The target is a helix-turn-helix conjugative transposon-like domain-containing protein from Paenibacillus.

Target sequence: MSDDEFMKLVELAQNKSDVEAMNAIFQYFDPDIKRLSKFIRMPKEDAIQSMKTELLEFIMKNNESLAISCFRLLYRRQLI

Starting binder: MKLSKEELVELLAELLSFLFGDNVDKEKIEKEAEEDPEAIKELLLLAAALVLGSNDFSGEDREKRIKKAEKILEKLMNQ

Here is the predicted structure of the unmutated complex.
């Protein structure tokens, strides 16, 4: 998935509350969320759900800022 | 050198503690950093994004945690 394609998913999620776009973003980060959940001493499904909620909030707050640049870096590192 | 493995572990533990309090298993983070230090950088970026998204903080604590997460992101982008 290209950088332009990824940013289009973010735009659809932000502007149209597009559930399919949001799910595609979650599936992209799912392996990383699962890795983080291993470091948390609580039921993994609870930790995963909490992190997905925070990721949703991050995506929805997101403007053209440092947060966007971080998001692009996370995406690009998984392609490389 | 911008960030050592020890610094990456400390920062990731700190960010996750903002989200999960005392439920953070730092020993597992240390083991992951030894096995795959680049993976820890990726996870640190995601953890910073999660802190920026969180609405569970209020007042002065929220601003300080957000500033910390933003500073970590800047360091990682400049490596």
């Amino acid at each position: 998935m290209s950088d332009d394609e990824f940013m289009k998913l973010v735009e659809l999620a932000q502007n149209k509350s597009d559930v399919e776009a949001m799910n595609a973003i979650f599936q992209y980060f799912d392996p990383d969320i699962k890795r983080l959940s291993k470091f948390i001493r609580m039921p993994k499904e609870d930790a995963i759900q909490s992190m997905k909620t925070e990721l949703l909030e991050f995506i929805m707050k997101n403007n053209e800022s440092l947060a966007i640049s971080c998001f692009r870096l996370l995406y690009r590192r998984q392609l490389i | 050198m911008k960030l050592s493995k020890e610094e990456l572990v400390e920062l990731l533990a700190e960010l996750l503690s903002f989200l999960f309090g005392d439920n953070v298993d730092k020993e597992k983070i240390e083991k992951e950093a030894e096995e795959d230090p680049e993976a820890i950088k990726e996870l640190l970026l995601l953890a910073a994004a999660l802190v920026l998204g969180s609405n569970d903080f209020s007042g002065e604590d929220r601003e300080k945690r957000i500033k910390k997460a933003e500073k970590i992101l800047e360091k990682l982008m400049n490596q």

All structures and binding outcomes here are computed predictions, not measurements.

## Round 1: L16->V, L45->F

Binder L16 rests against target L36, F39 and I40, and binder L45 against target L74 and R77. Introducing valine and phenylalanine is predicted to leave binding intact, so the starting design remains the current lead. V16 keeps only target I40, while F45 meets target C70, L73 and L74. The losses and gains may offset each other.

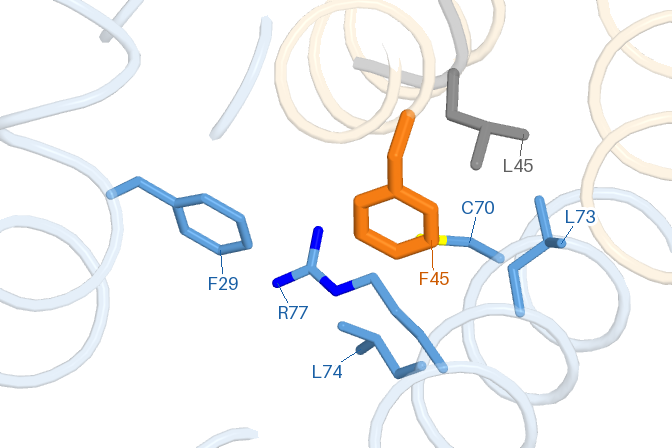
L45->F near target C70, L73 and L74, with the old side chain gray, the new one orange and target residues blue. Throughout, dashed lines are the polar contacts of just the one model drawn; only those that persist from model to model count as bonds in the text.

## Round 2: L45->T, M77->K

Binder L45 touches target L74 and R77, and binder M77 touches target L73. When both replacements enter the current lead, predicted binding improves, and they are carried forward. T45 lies against target C70, L73 and L74, binder L76 picks up target L73, and K77 only grazes the target. Phenylalanine at 45 reaches the same residues, so threonine's smaller size may matter, though neither replacement is tested alone.

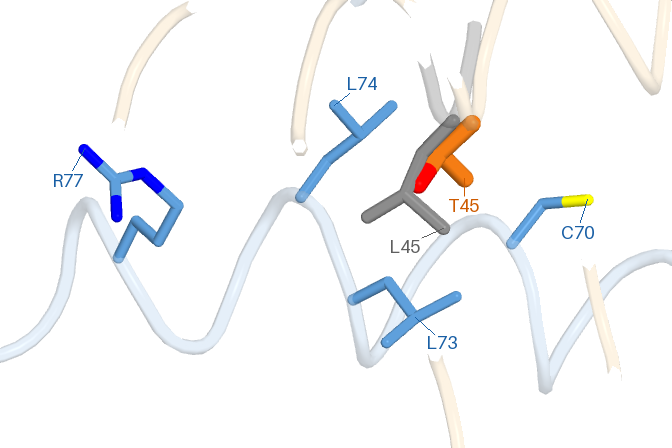
L45->T beside target C70, L73, L74 and R77.

## Round 3: L12->M, V24->D

Binder L12 contacts target F39, and the V24 backbone hydrogen-bonds to target R41. The prediction is a probable wash, and neither replacement is kept. M12 adds target L36, but binder positions 22 and 24 lose their bonds to R41, perhaps cancelling that gain.

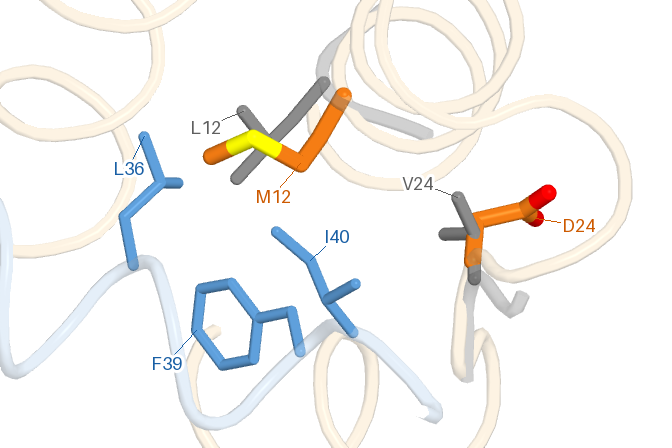
L12->M and V24->D near target L36, F39 and I40.

## Round 4: L16->M, I29->W, S54->K, L76->Y

Binder L16 and I29 share target F39, the S54 backbone bonds to target E54, and L76 touches target L73. With these replacements, the modelled association seems to deteriorate sharply, and the current lead stands. W29 contacts target L36 and F39, binder positions 16 and 43 lose F39, and Y76 has no stable partner. The bulky tryptophan may crowd its neighbours.

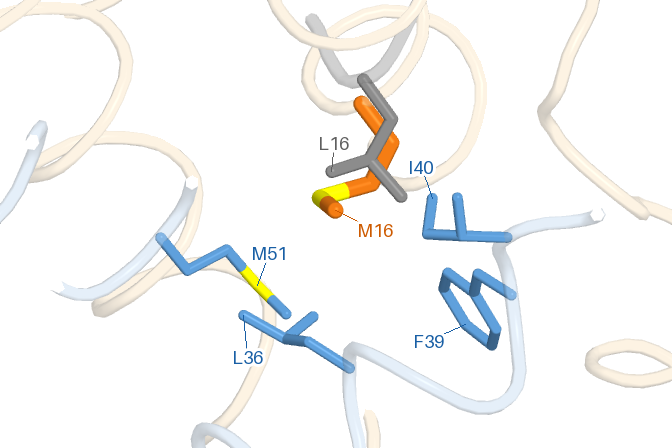
L16->M near target L36, F39 and I40.

## Round 5: N23->L, K28->E, L52->I, L73->I

The original binder residues touch target R41, F39, F58 and C70, respectively. Replacing them leaves predicted binding unchanged, and none is kept. Both isoleucines add target L66 without evident benefit. L23 retains the bond to R41, presumably because it runs between the two backbones.

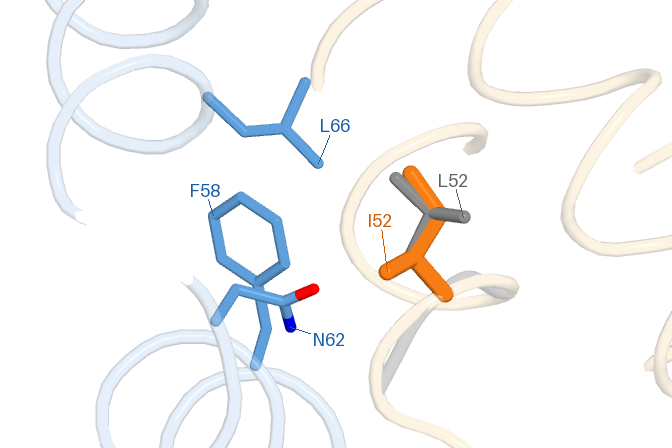
L52->I near target F58, N62 and L66.

## Round 6: K28->N, L50->M

Binder K28 lies on target F39, and binder L50 on target M51, E54 and L55. The predicted outcome is no change in affinity, so the current lead stays. N28 keeps F39 and bonds to the backbone of target K38. M50 retains leucine's partners, suggesting that either nonpolar chain fits.

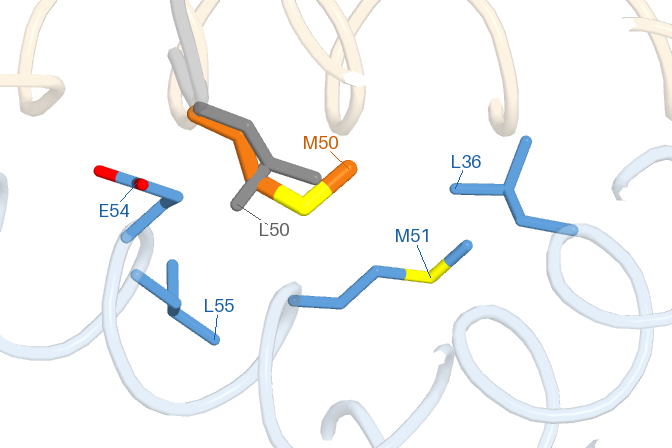
L50->M beside target M51, E54 and L55.

## Round 7: E42->K, L43->I

Binder E42 touches target L74 and R77 and sits near the like-charged target D32. Binder L43 contacts target D32, R35, L36 and F39. Introducing the pair is expected to leave binding intact, and it is not adopted. K42 removes the repulsion but gives up R77, possibly an even trade, while I43 keeps all its partners except D32.

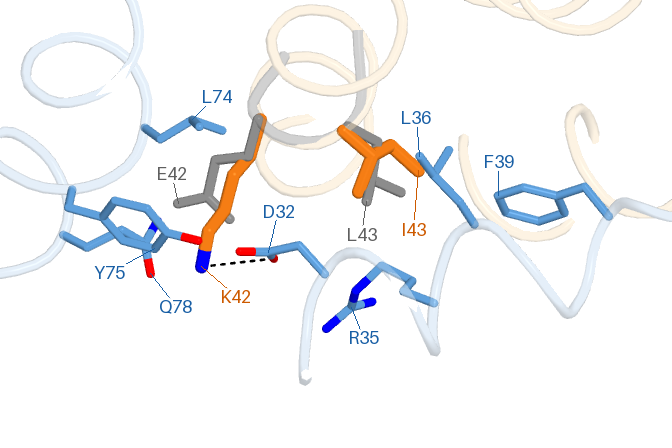
L43->I and E42->K near target D32, R35, L36, F39 and L74.

## Round 8: L12->I, E38->D, L46->F, G53->K

Binder L12 touches target F39, E38 pairs with target R77, L46 contacts target D32, I33 and L36, and the G53 backbone bonds to target K61. When the replacements are made, predicted binding is greatly weakened, and they are dropped. I12 and D38 lose stable contact, while F46 adds target F29. K53 meets target F58 and N62, and may push binder A49 and L52 away, since both lose F58.

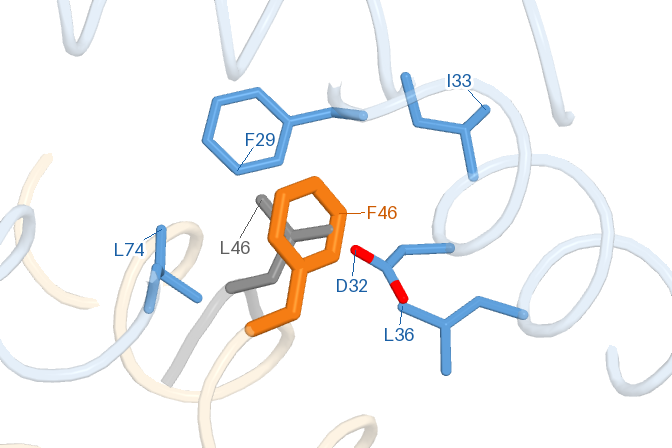
L46->F near target F29, D32, I33 and L36.

## Round 9: L43->M, T45->L, G53->A, L76->Y

Binder L43 contacts the target helix around L36, T45 and L76 share target L73, and G53 bonds to target K61. The prediction is probable impairment, and the current lead stands. M43 loses target D32, L45 keeps only target L74, and Y76 moves to target R77. A53 takes target F58 from binder A49 and L52, as lysine does, hinting that even a methyl group is too much here.

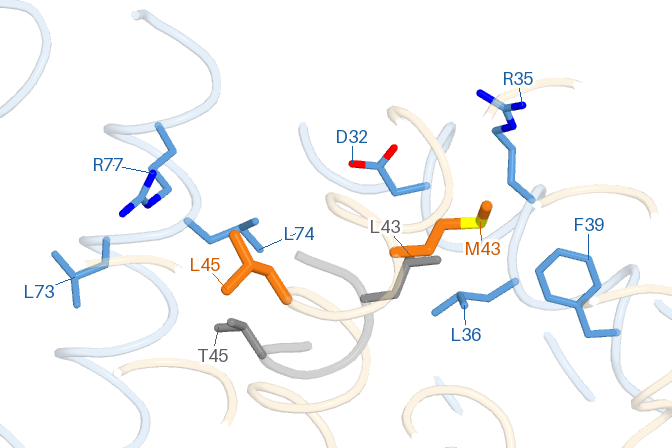
L43->M and T45->L near target R35, L36, F39 and L74.

## Round 10: S54->K, N55->Y

These binder loop residues hydrogen-bond to target E54 and K61, respectively. With lysine and tyrosine, the computed association seems to deteriorate, and neither is kept. Both new residues bond to the same partners through their backbones. Losing the asparagine side-chain bond may matter, as may the lost salt bridge between binder E38 and target R77.

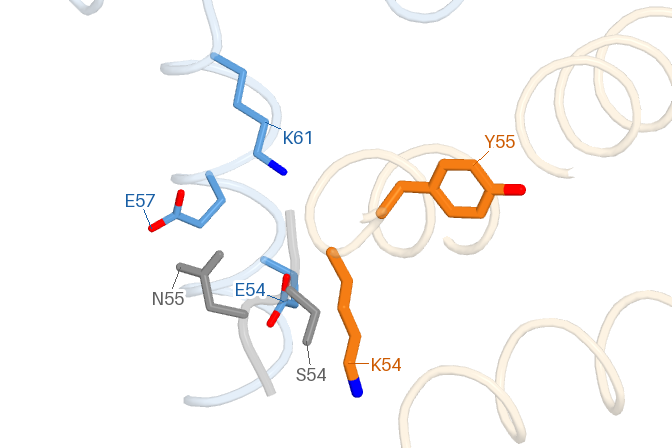
S54->K and N55->Y near target E54, E57 and K61.

## Round 11: V24->L, D36->L

The binder's V24 backbone bonds to target R41, and its D36 forms a salt bridge with target R35. The two leucines leave predicted binding unchanged and are not retained. L24 keeps the backbone bond, while binder L36 makes no lasting contact. Binder E42 now pairs with R35, which may compensate.

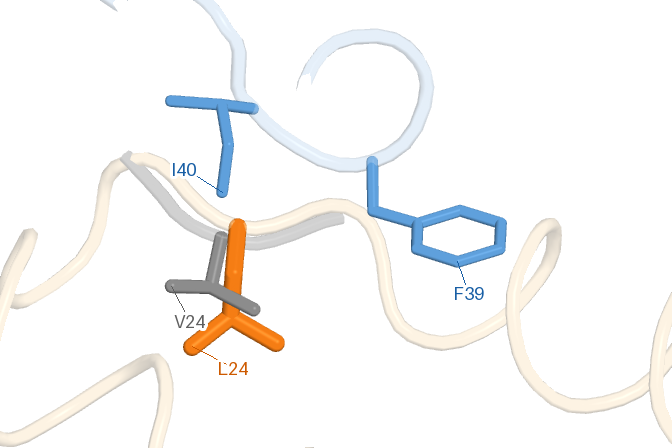
V24->L near target F39 and I40.

## Round 12: D25->A, L46->K

Binder D25 bonds to the backbone of target F39 and touches target R41, while binder L46 contacts target D32, I33 and L36. The predicted outcome is a loss of affinity, so the current lead stays. A25 preserves its contacts. K46 pairs with D32 but leaves I33 and L36 for target Y28 and F29, suggesting that a salt bridge does not repay the lost nonpolar packing.

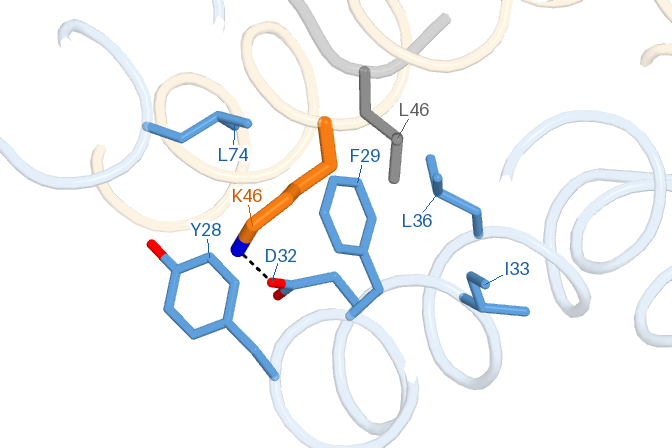
L46->K near target Y28, F29, D32, I33 and L36.

## Round 13: F20->Y, A49->M

Binder F20 sits among target I40, M42, S50 and M51, and binder A49 touches target F58. Introducing tyrosine and methionine is predicted to raise binding, and both join the current lead. Y20 keeps the ring's contacts and adds a hydrogen bond to S50, while the longer M49 also reaches target F29 and C70. Either could help, since each adds to the packing already there.

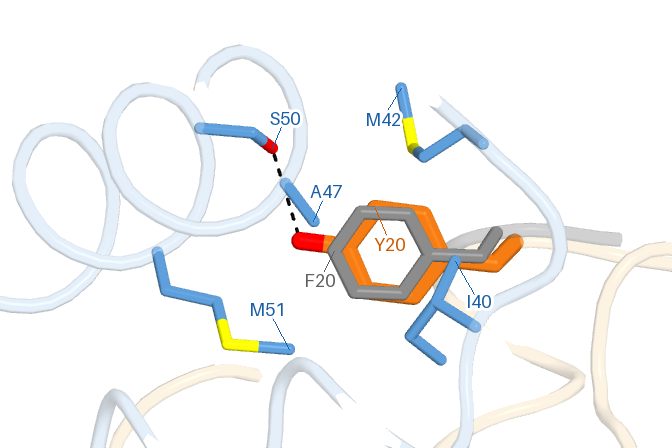
F20->Y among target I40, M42, S50 and M51.

## Round 14: N23->L, N55->D

Binder N23 shares a backbone bond with target R41, and binder N55 bonds to target K61. When both are replaced, modelled binding is essentially unchanged, and the current lead stands. L23 preserves its contacts. D55 forms a salt bridge with K61 but lies near target E57, so attraction and repulsion may cancel.

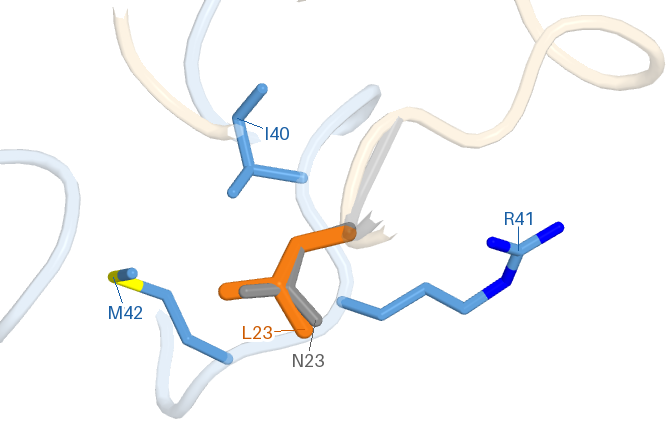
N23->L beside target I40, R41 and M42.

## Round 15: N23->L, E32->Q, L52->I, D56->K

Binder N23 contacts target R41, E32 pairs with target R35, L52 touches target F58, and D56 lies near the like-charged target E54. The prediction is probable improvement, and all four are carried forward. K56 forms a salt bridge with E54, I52 adds target L66, and binder E42 takes over R35 from position 32. Since N23->L and L52->I appear in earlier neutral rounds, the charge reversal is the likeliest cause, though it is not isolated.

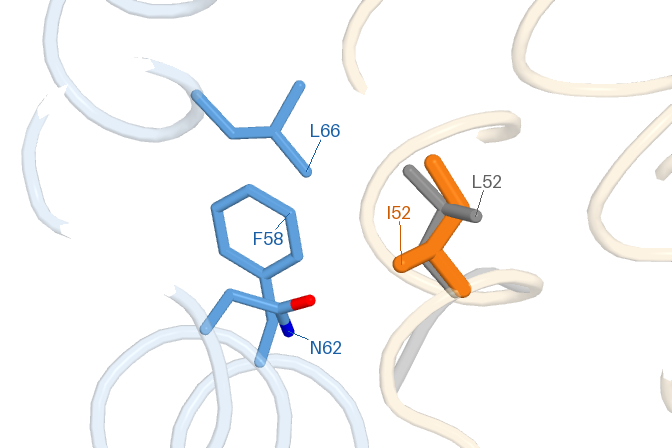
L52->I beside target F58, N62 and L66.

## Round 16: L16->V, L23->H, K28->A, L50->K

Binder L16 and K28 share target F39, L23 contacts target R41, and L50 rests on target M51, E54 and L55. With these replacements, the predicted association seems to deteriorate severely, and they are discarded. H23 and A28 keep their partners, but V16 only brushes the target and K50 loses L55. Valine at 16 is tolerated in round 1, so the charge at the largely nonpolar site of position 50 is the stronger suspect.

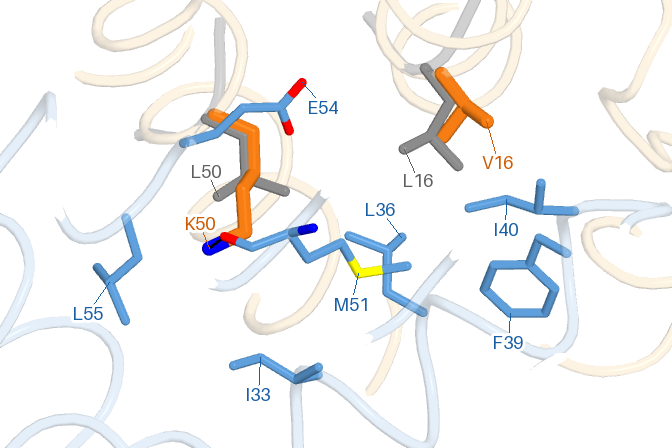
L50->K and L16->V near target L36, F39, I40, M51, E54 and L55.

## Round 17: D25->E, A47->V, I52->V, G53->V

Binder D25 pairs with target R41, A47 skims target L36, I52 contacts target F58 and L66, and G53 bonds to target K61. The set greatly weakens predicted binding and is dropped. V47 settles against L36, but E25 loses the salt bridge, and V53 takes F58 as V52 loses it. A side chain at 53 again seems to intrude.

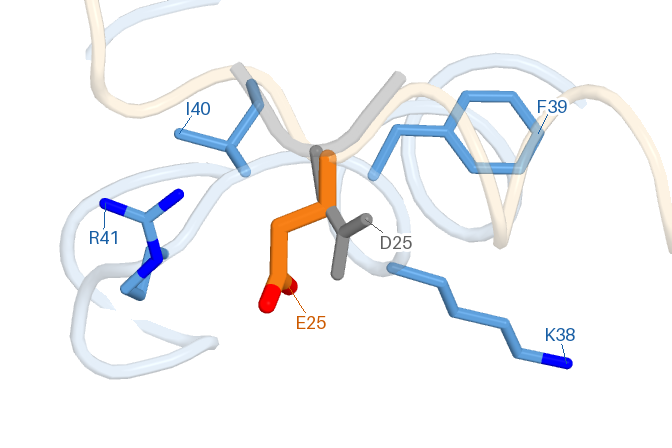
D25->E near target K38, F39, I40 and R41.

## Round 18: K68->A, Q79->S

Binder K68 has no stable target contact, and Q79 only grazes target R76. The predicted outcome is a loss of affinity, and neither replacement is kept. A68 and S79 are just as peripheral, so the contacts do not explain the result.

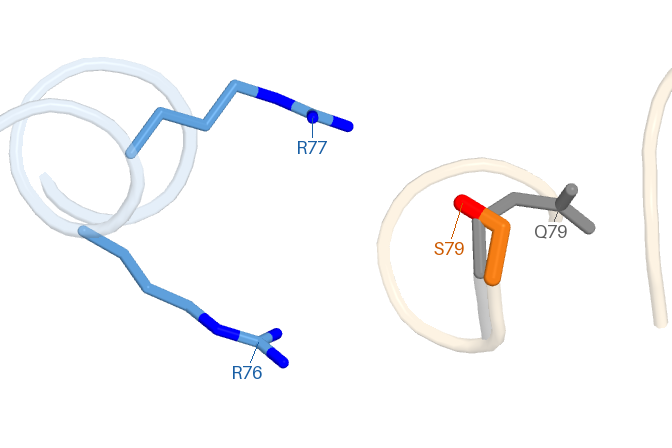
Q79->S near target R76 and R77.

## Round 19: Y20->K, D25->E, E38->L, I52->L

Binder Y20 sits among target I40, M42, S50 and M51. Binder D25 pairs with target R41, E38 touches target R77, and I52 contacts target F58 and L66. Introducing the set is expected to lower binding, so the current lead stays. K20 gains a salt bridge to target E54 but loses M42 and M51, which may reflect the missing ring. E25 also loses its salt bridge, L38 loses R77 and L52 loses L66, so the cost may be shared.

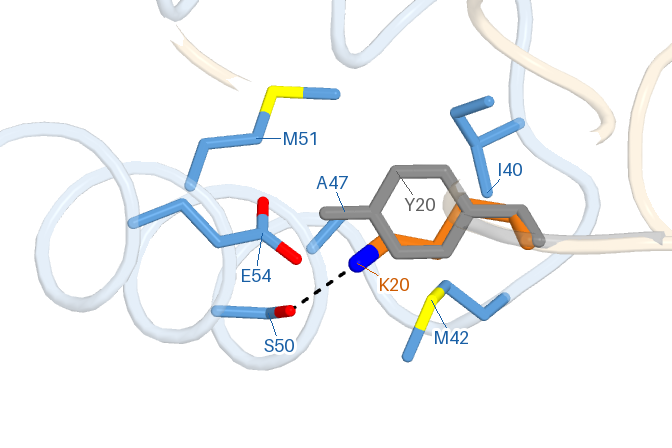
Y20->K near target I40, M42, S50, M51 and E54.

## What the predictions favor

The best design comes from round 15 and carries F20->Y, N23->L, E32->Q, L45->T, A49->M, L52->I, D56->K and M77->K. It is predicted to bind far better than the start, with a confidently modelled interface.

Final binder: MKLSKEELVELLAELLSFLYGDLVDKEKIEKQAEEDPEAIKELLTLAAMLVIGSNKFSGEDREKRIKKAEKILEKLKNQ

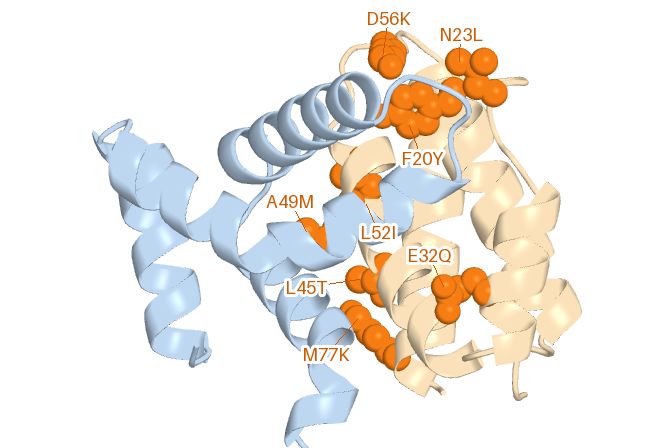
The final complex, with the target pale blue, the binder pale orange and side chains that differ from the start as orange spheres.

The predictions favor a nonpolar core, with binder L12, L16, I29 and L43 around target F39, and L46 and L50 against the target helices bearing L36 and M51. They favor a ring that can hydrogen-bond to target S50 at position 20, a small residue at 45, and a long nonpolar chain at 49 reaching target F29, F58 and C70. Because replacements come in groups, each preference is an inference.

At the edges, the binder loop from 22 to 25 holds target F39 and R41 mainly through its backbone and accepts several side chains at 23. The predictions favor aspartate at 25 beside target R41, a small polar residue at 55 beside target K61, and a positive charge at 56 facing target E54. They argue against lysine at 20, 46 or 50, extra bulk at 29, and replacing the glycine at 53.